# Designing a minibinder for a streptococcal GIY-YIG protein

The target is a GIY-YIG domain-containing protein from Streptococcus.

Target sequence: MNLQVQFFQNDVIKAIKGGVYQISLQKVDGERRVLYIGESFSMLIRCAQHLYQLRKYPEYLGMTAEILRDQNLILMFEILELEEAMGIRRKKEKEYIKKYRPLLQSGLSDRMLSIPRKKEAVANFLEI

Starting binder: MSKKKKAKKKAKRKKIRKELEALLKELAELMKNTLNGDMETGEKRVERILEIARELRRLLEELDELEEEEQ

Co-folded model of the target and the binder:
């Protein structure tokens, strides 16, 4: 048994294209927190890479094996905005990061926090 | 463009769309159990998801190229 993944849901076809996306985590009570915002020429490919990395190295998204086994958690991949032009897309990504302050990023750039800080942040959100 | 060449391109587009539909169906099934099972089974599942995502992008690009050539 493991956490549920919602992979773009009804937007999978749109996610094949370029754009800005978010990764969020939802608790059983419905409380949700944005973990990470990114951009790609293909959001579907990039987020599949995130799933691959998460499975091999959970700390990459601040998670533990115990968190991954929690069937009451939902990991959500969602489109924020379609944008095929790389320069415009990267600018929009920075704007979204500043706006939503993802839990695993510094809030000023797409750079992730260190592994220990990511793990602490996720543990705090989950109250464990 | 000749009649034969147009028919070949139309058939190719149909084949690509059919392959896209099949991959989307497989992806939907894989997503129901993305992280289920032991480590090895789960790893193979996410590897397949990544392969499908790359193939979907490639097929979409190929389809776009065929549509441009018809202009």

All structures and binding effects described here come from computation, not experiment.

## Contacts along the helices

The binder's loop residue Thr34 rests on target Val5 and Leu51. Its Arg57, in the second helix, packs against target Ile16 and Ile45 and hydrogen-bonds to the backbones of Ile16 and Phe41. What happens with T34L and R57Y together?

The modelled interface deteriorates, so the starting design remains the running best. Leu34 keeps only Val5, while Tyr57 lies against Phe41, Ser42 and Ile45 without the hydrogen bonds. Either mutation could be responsible.

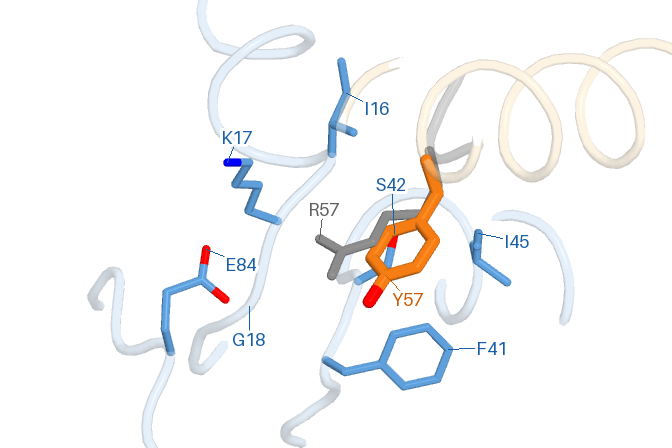
R57Y beside target Ile16, Phe41, Ser42 and Ile45, with the old side chain gray, the new one orange and the target's residues blue. Only one of the repeated predictions is pictured each time, with dashes for its possible hydrogen bonds; the text follows the consensus of the predictions, so the two can differ.

Binder Leu24, in the first helix, touches target Ile13, and Arg54, in the second, touches Ile45. How does the design fare with L24M and R54Q?

Predicted binding is reduced, and the pair is dropped. The variant has no reliable bound position, so its contacts cannot explain the loss.

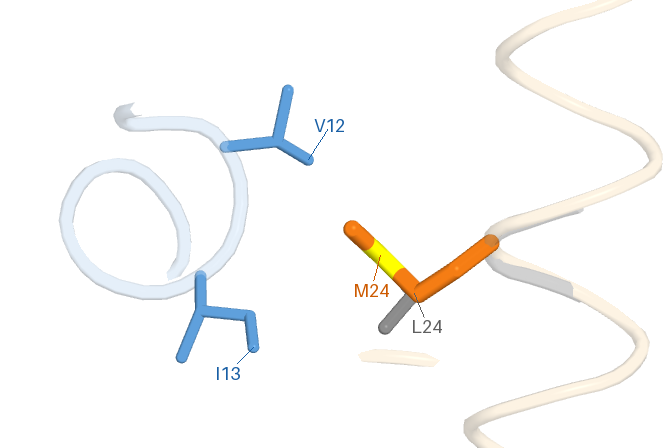
L24M near target Val12 and Ile13.

Binder Met39, in the loop, grazes target Arg55, while Leu50, in the second helix, sits against Ala48 and Gln49. What do M39A and L50R do?

The modelled interface deteriorates sharply, with no trustworthy placement, and neither is kept. Burying a charge against Ala48 could be costly, though Arg50 is not tested alone.

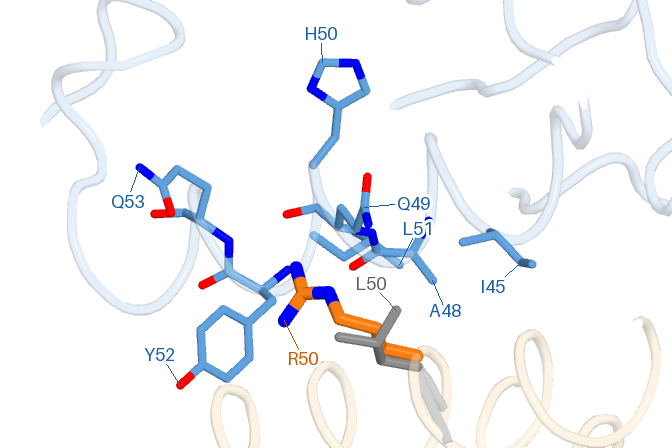
L50R overlaid on the earlier pose, near target Ala48, Gln49 and Tyr52.

Binder Glu47 leans on target Tyr52, a helical turn from Leu50's contact with Ala48 and Gln49. What follows from E47W with L50N?

Predicted binding is reduced, and the running best stands. No dependable complex emerges. Tryptophan may be too bulky, or asparagine too polar to replace leucine.

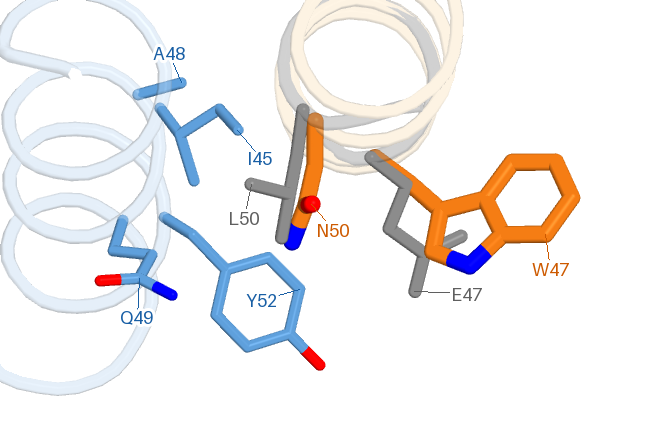
L50N and E47W overlaid on the earlier pose, near target Ala48, Gln49 and Tyr52.

Farther along the second helix, binder Leu60 touches target Ile16 and Lys17. What is the effect of L60N?

The modelled interface improves, and this becomes the running best. Asn60 keeps Ile16 but no longer packs against Lys17. A polar side chain may suit this spot beside a charged lysine, although no new contact accounts for the gain.

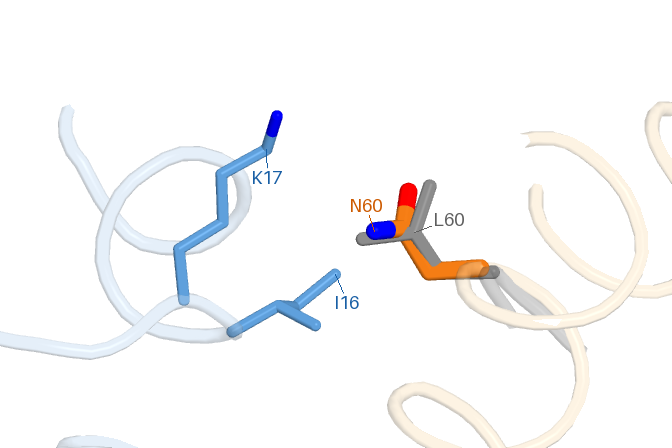
L60N beside target Ile16 and Lys17.

## The loop and the helices around it

In the running best, binder Leu35 contacts target Val5, and Met39 lies against Arg55. How do L35F and M39G change things?

Predicted binding is improved, and both are carried forward. Phe35 reaches Asn2, Leu3, Val5, Leu51, Leu54 and Arg55, and binder Met31 gains Leu51. Gly39 only brushes Arg55, and binder Asp38 loses its backbone hydrogen bond to it. The ring plausibly fills a largely hydrophobic hollow, but glycine may also help by freeing the loop.

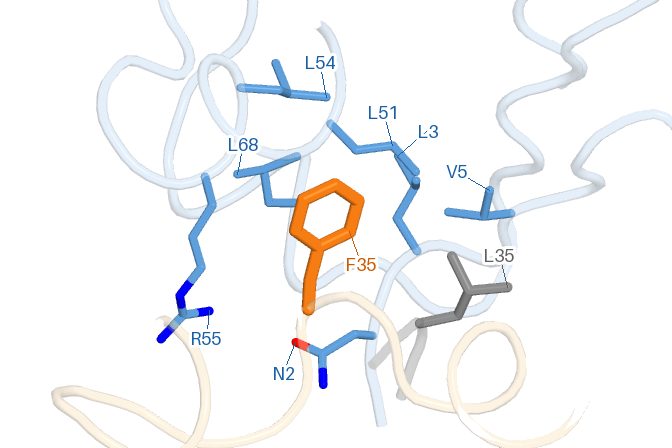
L35F among target Leu3, Val5, Leu51, Leu54 and Arg55, with the old binder overlaid on the new pose.

Binder Ala53, in the second helix, nestles against target Leu44 and Ile45, and Glu47 touches Tyr52. What comes of E47V with A53W?

The modelled interface deteriorates badly, and the pair is discarded. The binder finds no convincing position. Tryptophan probably cannot fit where a methyl group sat, though Val47 may contribute.

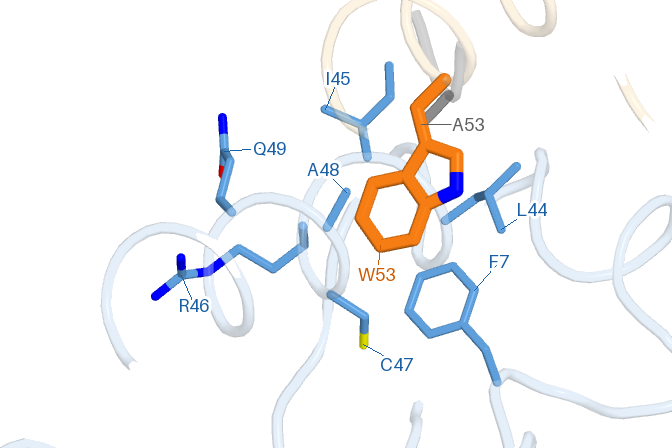
A53W overlaid on the earlier pose, near target Leu44, Ile45 and Ala48.

## The start of the first helix

Binder Lys3 makes no lasting contact with the target. What does K3Y do?

Predicted binding is essentially unchanged, and Lys3 stays. Tyr3 makes no lasting contact either, presumably because it is too far away.

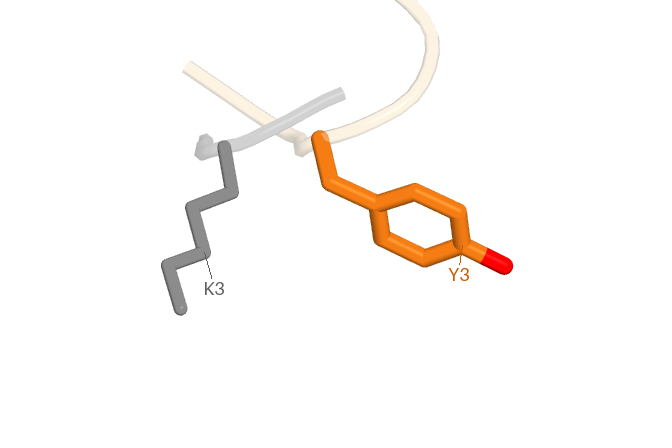
K3Y, with no target residue close enough to draw.

Binder Ala7 also lies clear of the target. How does A7P fare?

The modelled interface holds steady, and the mutation is not adopted. Pro7 remains out of contact. Proline tends to break helices, but any disturbance here is probably too remote to matter.

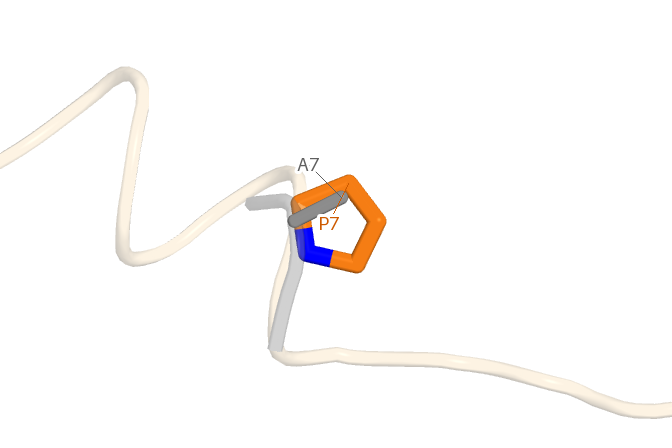
A7P, with no target residue within drawing range.

## The second helix and its neighbouring loop

Binder Leu50 packs against target Ala48 and Gln49, and Asp64 forms a salt bridge with Lys17 in the running best. What happens with L50M and D64S?

Predicted binding is greatly reduced, so both are dropped. Met50 keeps leucine's partners and adds Tyr52, while Ser64 loses touch with the target. The missing charge pair or methionine's greater flexibility could be the cause.

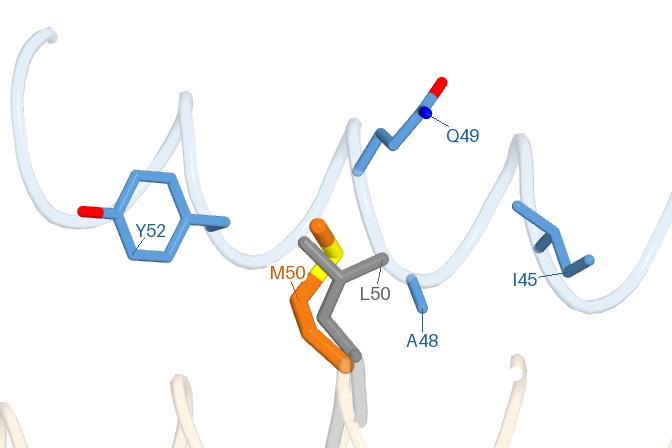
L50M near target Ala48, Gln49 and Tyr52.

Binder Gly37 hydrogen-bonds through its backbone to target Arg55. Arg57 now packs against Ile16, Phe41, Ser42 and Ile45, with hydrogen bonds to the Ile16 and Phe41 backbones. What is the result of G37S with R57Y?

Predicted binding is about the same, and the running best stands. Ser37 preserves the backbone bond, and Tyr57 keeps the packing without the hydrogen bonds. This casts suspicion on T34L in the first step, although the surrounding design has since changed.

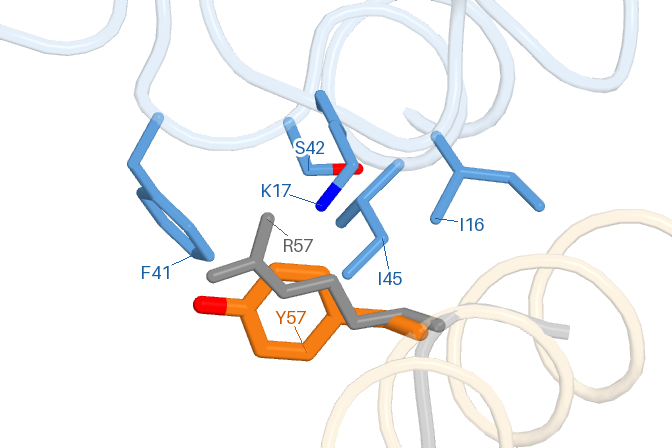
R57Y among target Ile16, Phe41, Ser42 and Ile45.

Binder Asn60 rests on target Ile16. What does N60H bring?

The modelled interface is effectively unchanged, and Asn60 stays. His60 also touches Ile16, consistent with this site accepting polar residues. The salt bridge from binder Asp64 to target Lys17 disappears at no evident cost, so its loss alone may not explain the L50M and D64S result.

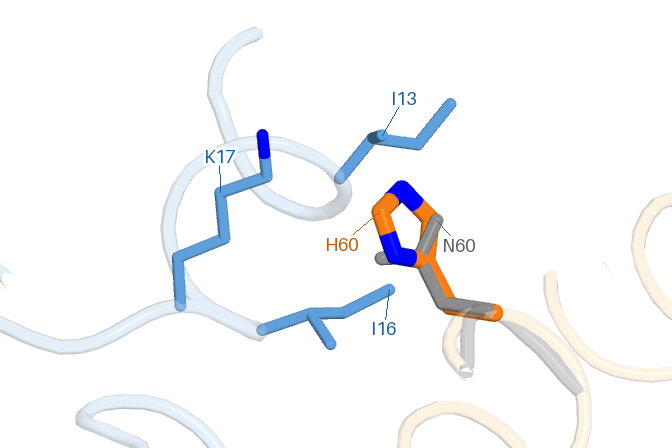
N60H near target Ile13, Ile16 and Lys17.

Binder Phe35 sits among target Asn2, Leu3, Val5, Leu51, Leu54 and Arg55, while Val46 touches Tyr52 and Arg55. How do F35Y and V46I perform?

The modelled interface deteriorates, and neither is kept. Tyr35 gains Met1 and a hydrogen bond to the Leu51 backbone but loses Asn2, Leu3 and Leu54. Ile46 trades Arg55 for Leu51, which binder Met31 and Thr34 both lose. Either enlarged side chain may displace its neighbours.

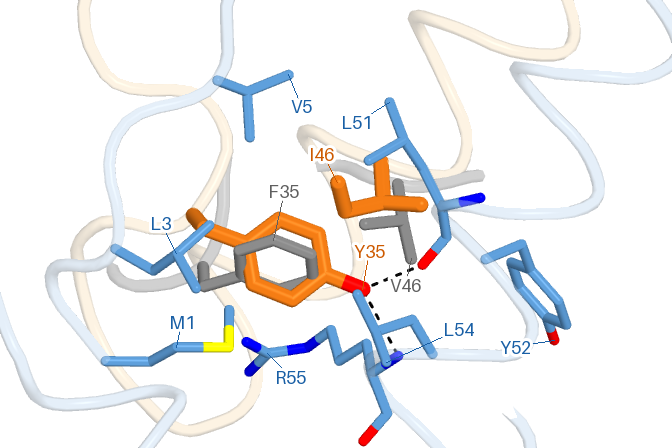
F35Y and V46I near target Val5, Leu51, Tyr52 and Arg55.

Binder Thr34 contacts target Val5 and Leu51, and Leu50 contacts Ala48 and Gln49. What follows from T34F with L50K?

Predicted binding is reduced by a wide margin, and the pair is rejected. Phe34 keeps only Leu51, and Lys50 hardly reaches its partners. Despite gains elsewhere, binder Val46, Glu47 and Arg54 lose target Arg55, Tyr52 and Ile45, respectively. The second helix seems to loosen, perhaps from the ring's bulk or the lysine's charge.

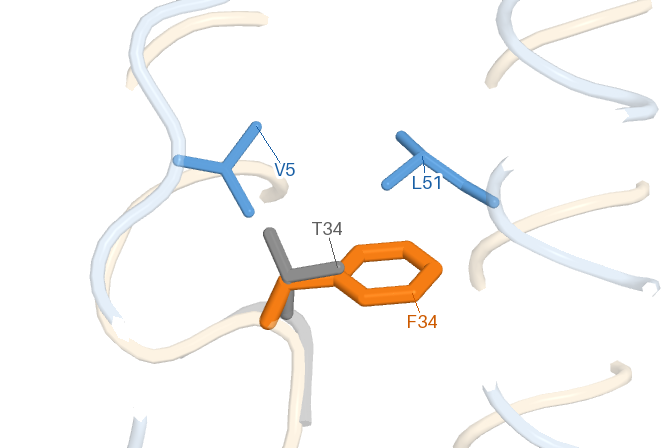
T34F beside target Val5 and Leu51.

In the loop, binder Asn36 makes only glancing contact with target Asn2. What is the effect of N36A?

The modelled interface improves, making this the running best. Ala36 merely skims Asn2 and Arg55, so contacts do not explain the gain. Alanine might favor a loop shape that seats the neighbouring Phe35.

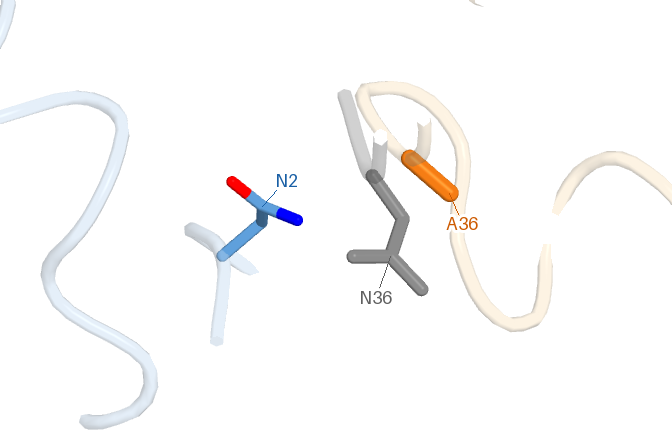
N36A near target Asn2.

## Hydrophobic patches and their edges

Binder Leu24 now lies against target Val12 and Ile13. What does L24I do?

Predicted binding is more or less unchanged, and Leu24 stays. Ile24 keeps only Ile13, while binder Leu27 picks up target Phe7 and Met31 picks up Val5. These hydrophobic exchanges may roughly cancel.

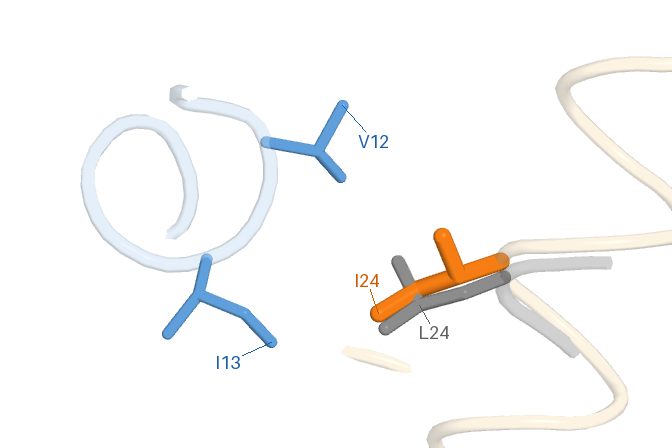
L24I beside target Val12 and Ile13.

Binder Ala53 packs against target Leu44 and Ile45. How does A53R fare alone?

The modelled interface deteriorates severely, and Ala53 is retained. No credible bound arrangement remains. Together with the tryptophan variant, this suggests that the helices approach too closely for a large side chain, and arginine would also bury a charge.

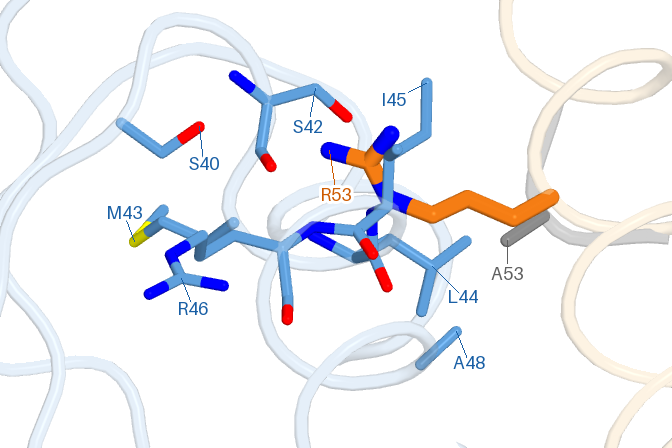
A53R overlaid on the earlier pose, near target Leu44, Ile45 and Ala48.

Early in the second helix, binder Glu43 lightly brushes target Tyr52 and Arg55. What comes of E43M?

Predicted binding is about unchanged, so the mutation is left out. Met43 packs against Tyr52, Arg55 and Lys56, while binder Phe35 loses Leu51. The added packing may be offset by that loss, or by removing a negative charge near basic residues.

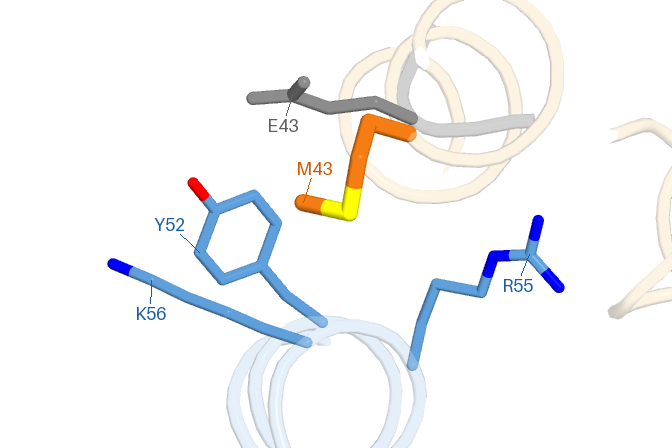
E43M near target Tyr52, Arg55 and Lys56.

## What the target wants from a binder

The best design overall carries L35F, N36A, M39G and L60N. Its predicted binding is greatly improved over the start, and its interface is modelled with confidence.

Final binder: MSKKKKAKKKAKRKKIRKELEALLKELAELMKNTFAGDGETGEKRVERILEIARELRRLNEELDELEEEEQ

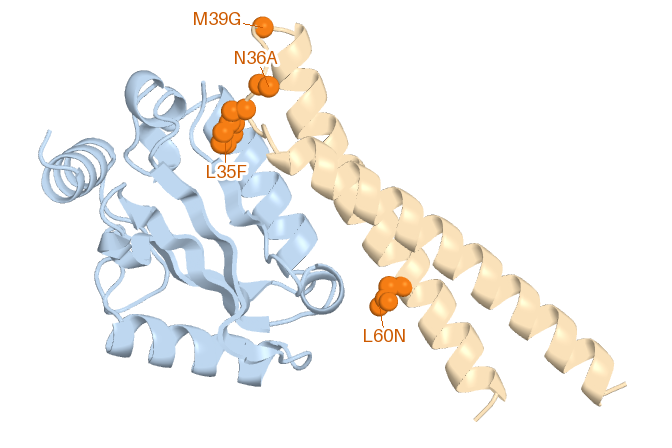
The whole final complex, with the target pale blue, the binder pale orange and side chains that differ from the start as orange spheres.

In the binder's loop, the predictions favor phenylalanine at 35, set against target Leu3, Val5, Leu51 and Leu54, with small residues at 36 and 39. Phe35 and Gly39 are supported only as a pair. The backbone at 35 and 37 hydrogen-bonds to target Arg55. In the first helix, hydrophobic Leu24 and Met31 cover target Val12, Ile13, Phe7 and Leu51, and isoleucine also serves at 24.

Along the second helix, the predictions favor a small Ala53 against target Leu44 and Ile45, and Leu50 against Ala48 and Gln49. Binder Val46 and Glu47 cover target Tyr52, while Leu56 and Arg57 meet Ile16. Tyrosine at 57 is tolerated alongside Ser37, and position 60 prefers polar asparagine or histidine to leucine.

The clearest thing to avoid is a large side chain at 53. Every variant that replaces Leu50 or enlarges Thr34 also has reduced predicted binding, as does the one with Tyr35, though each carries a second mutation. Changes at 3 and 7, far from the target, offer no predicted gain.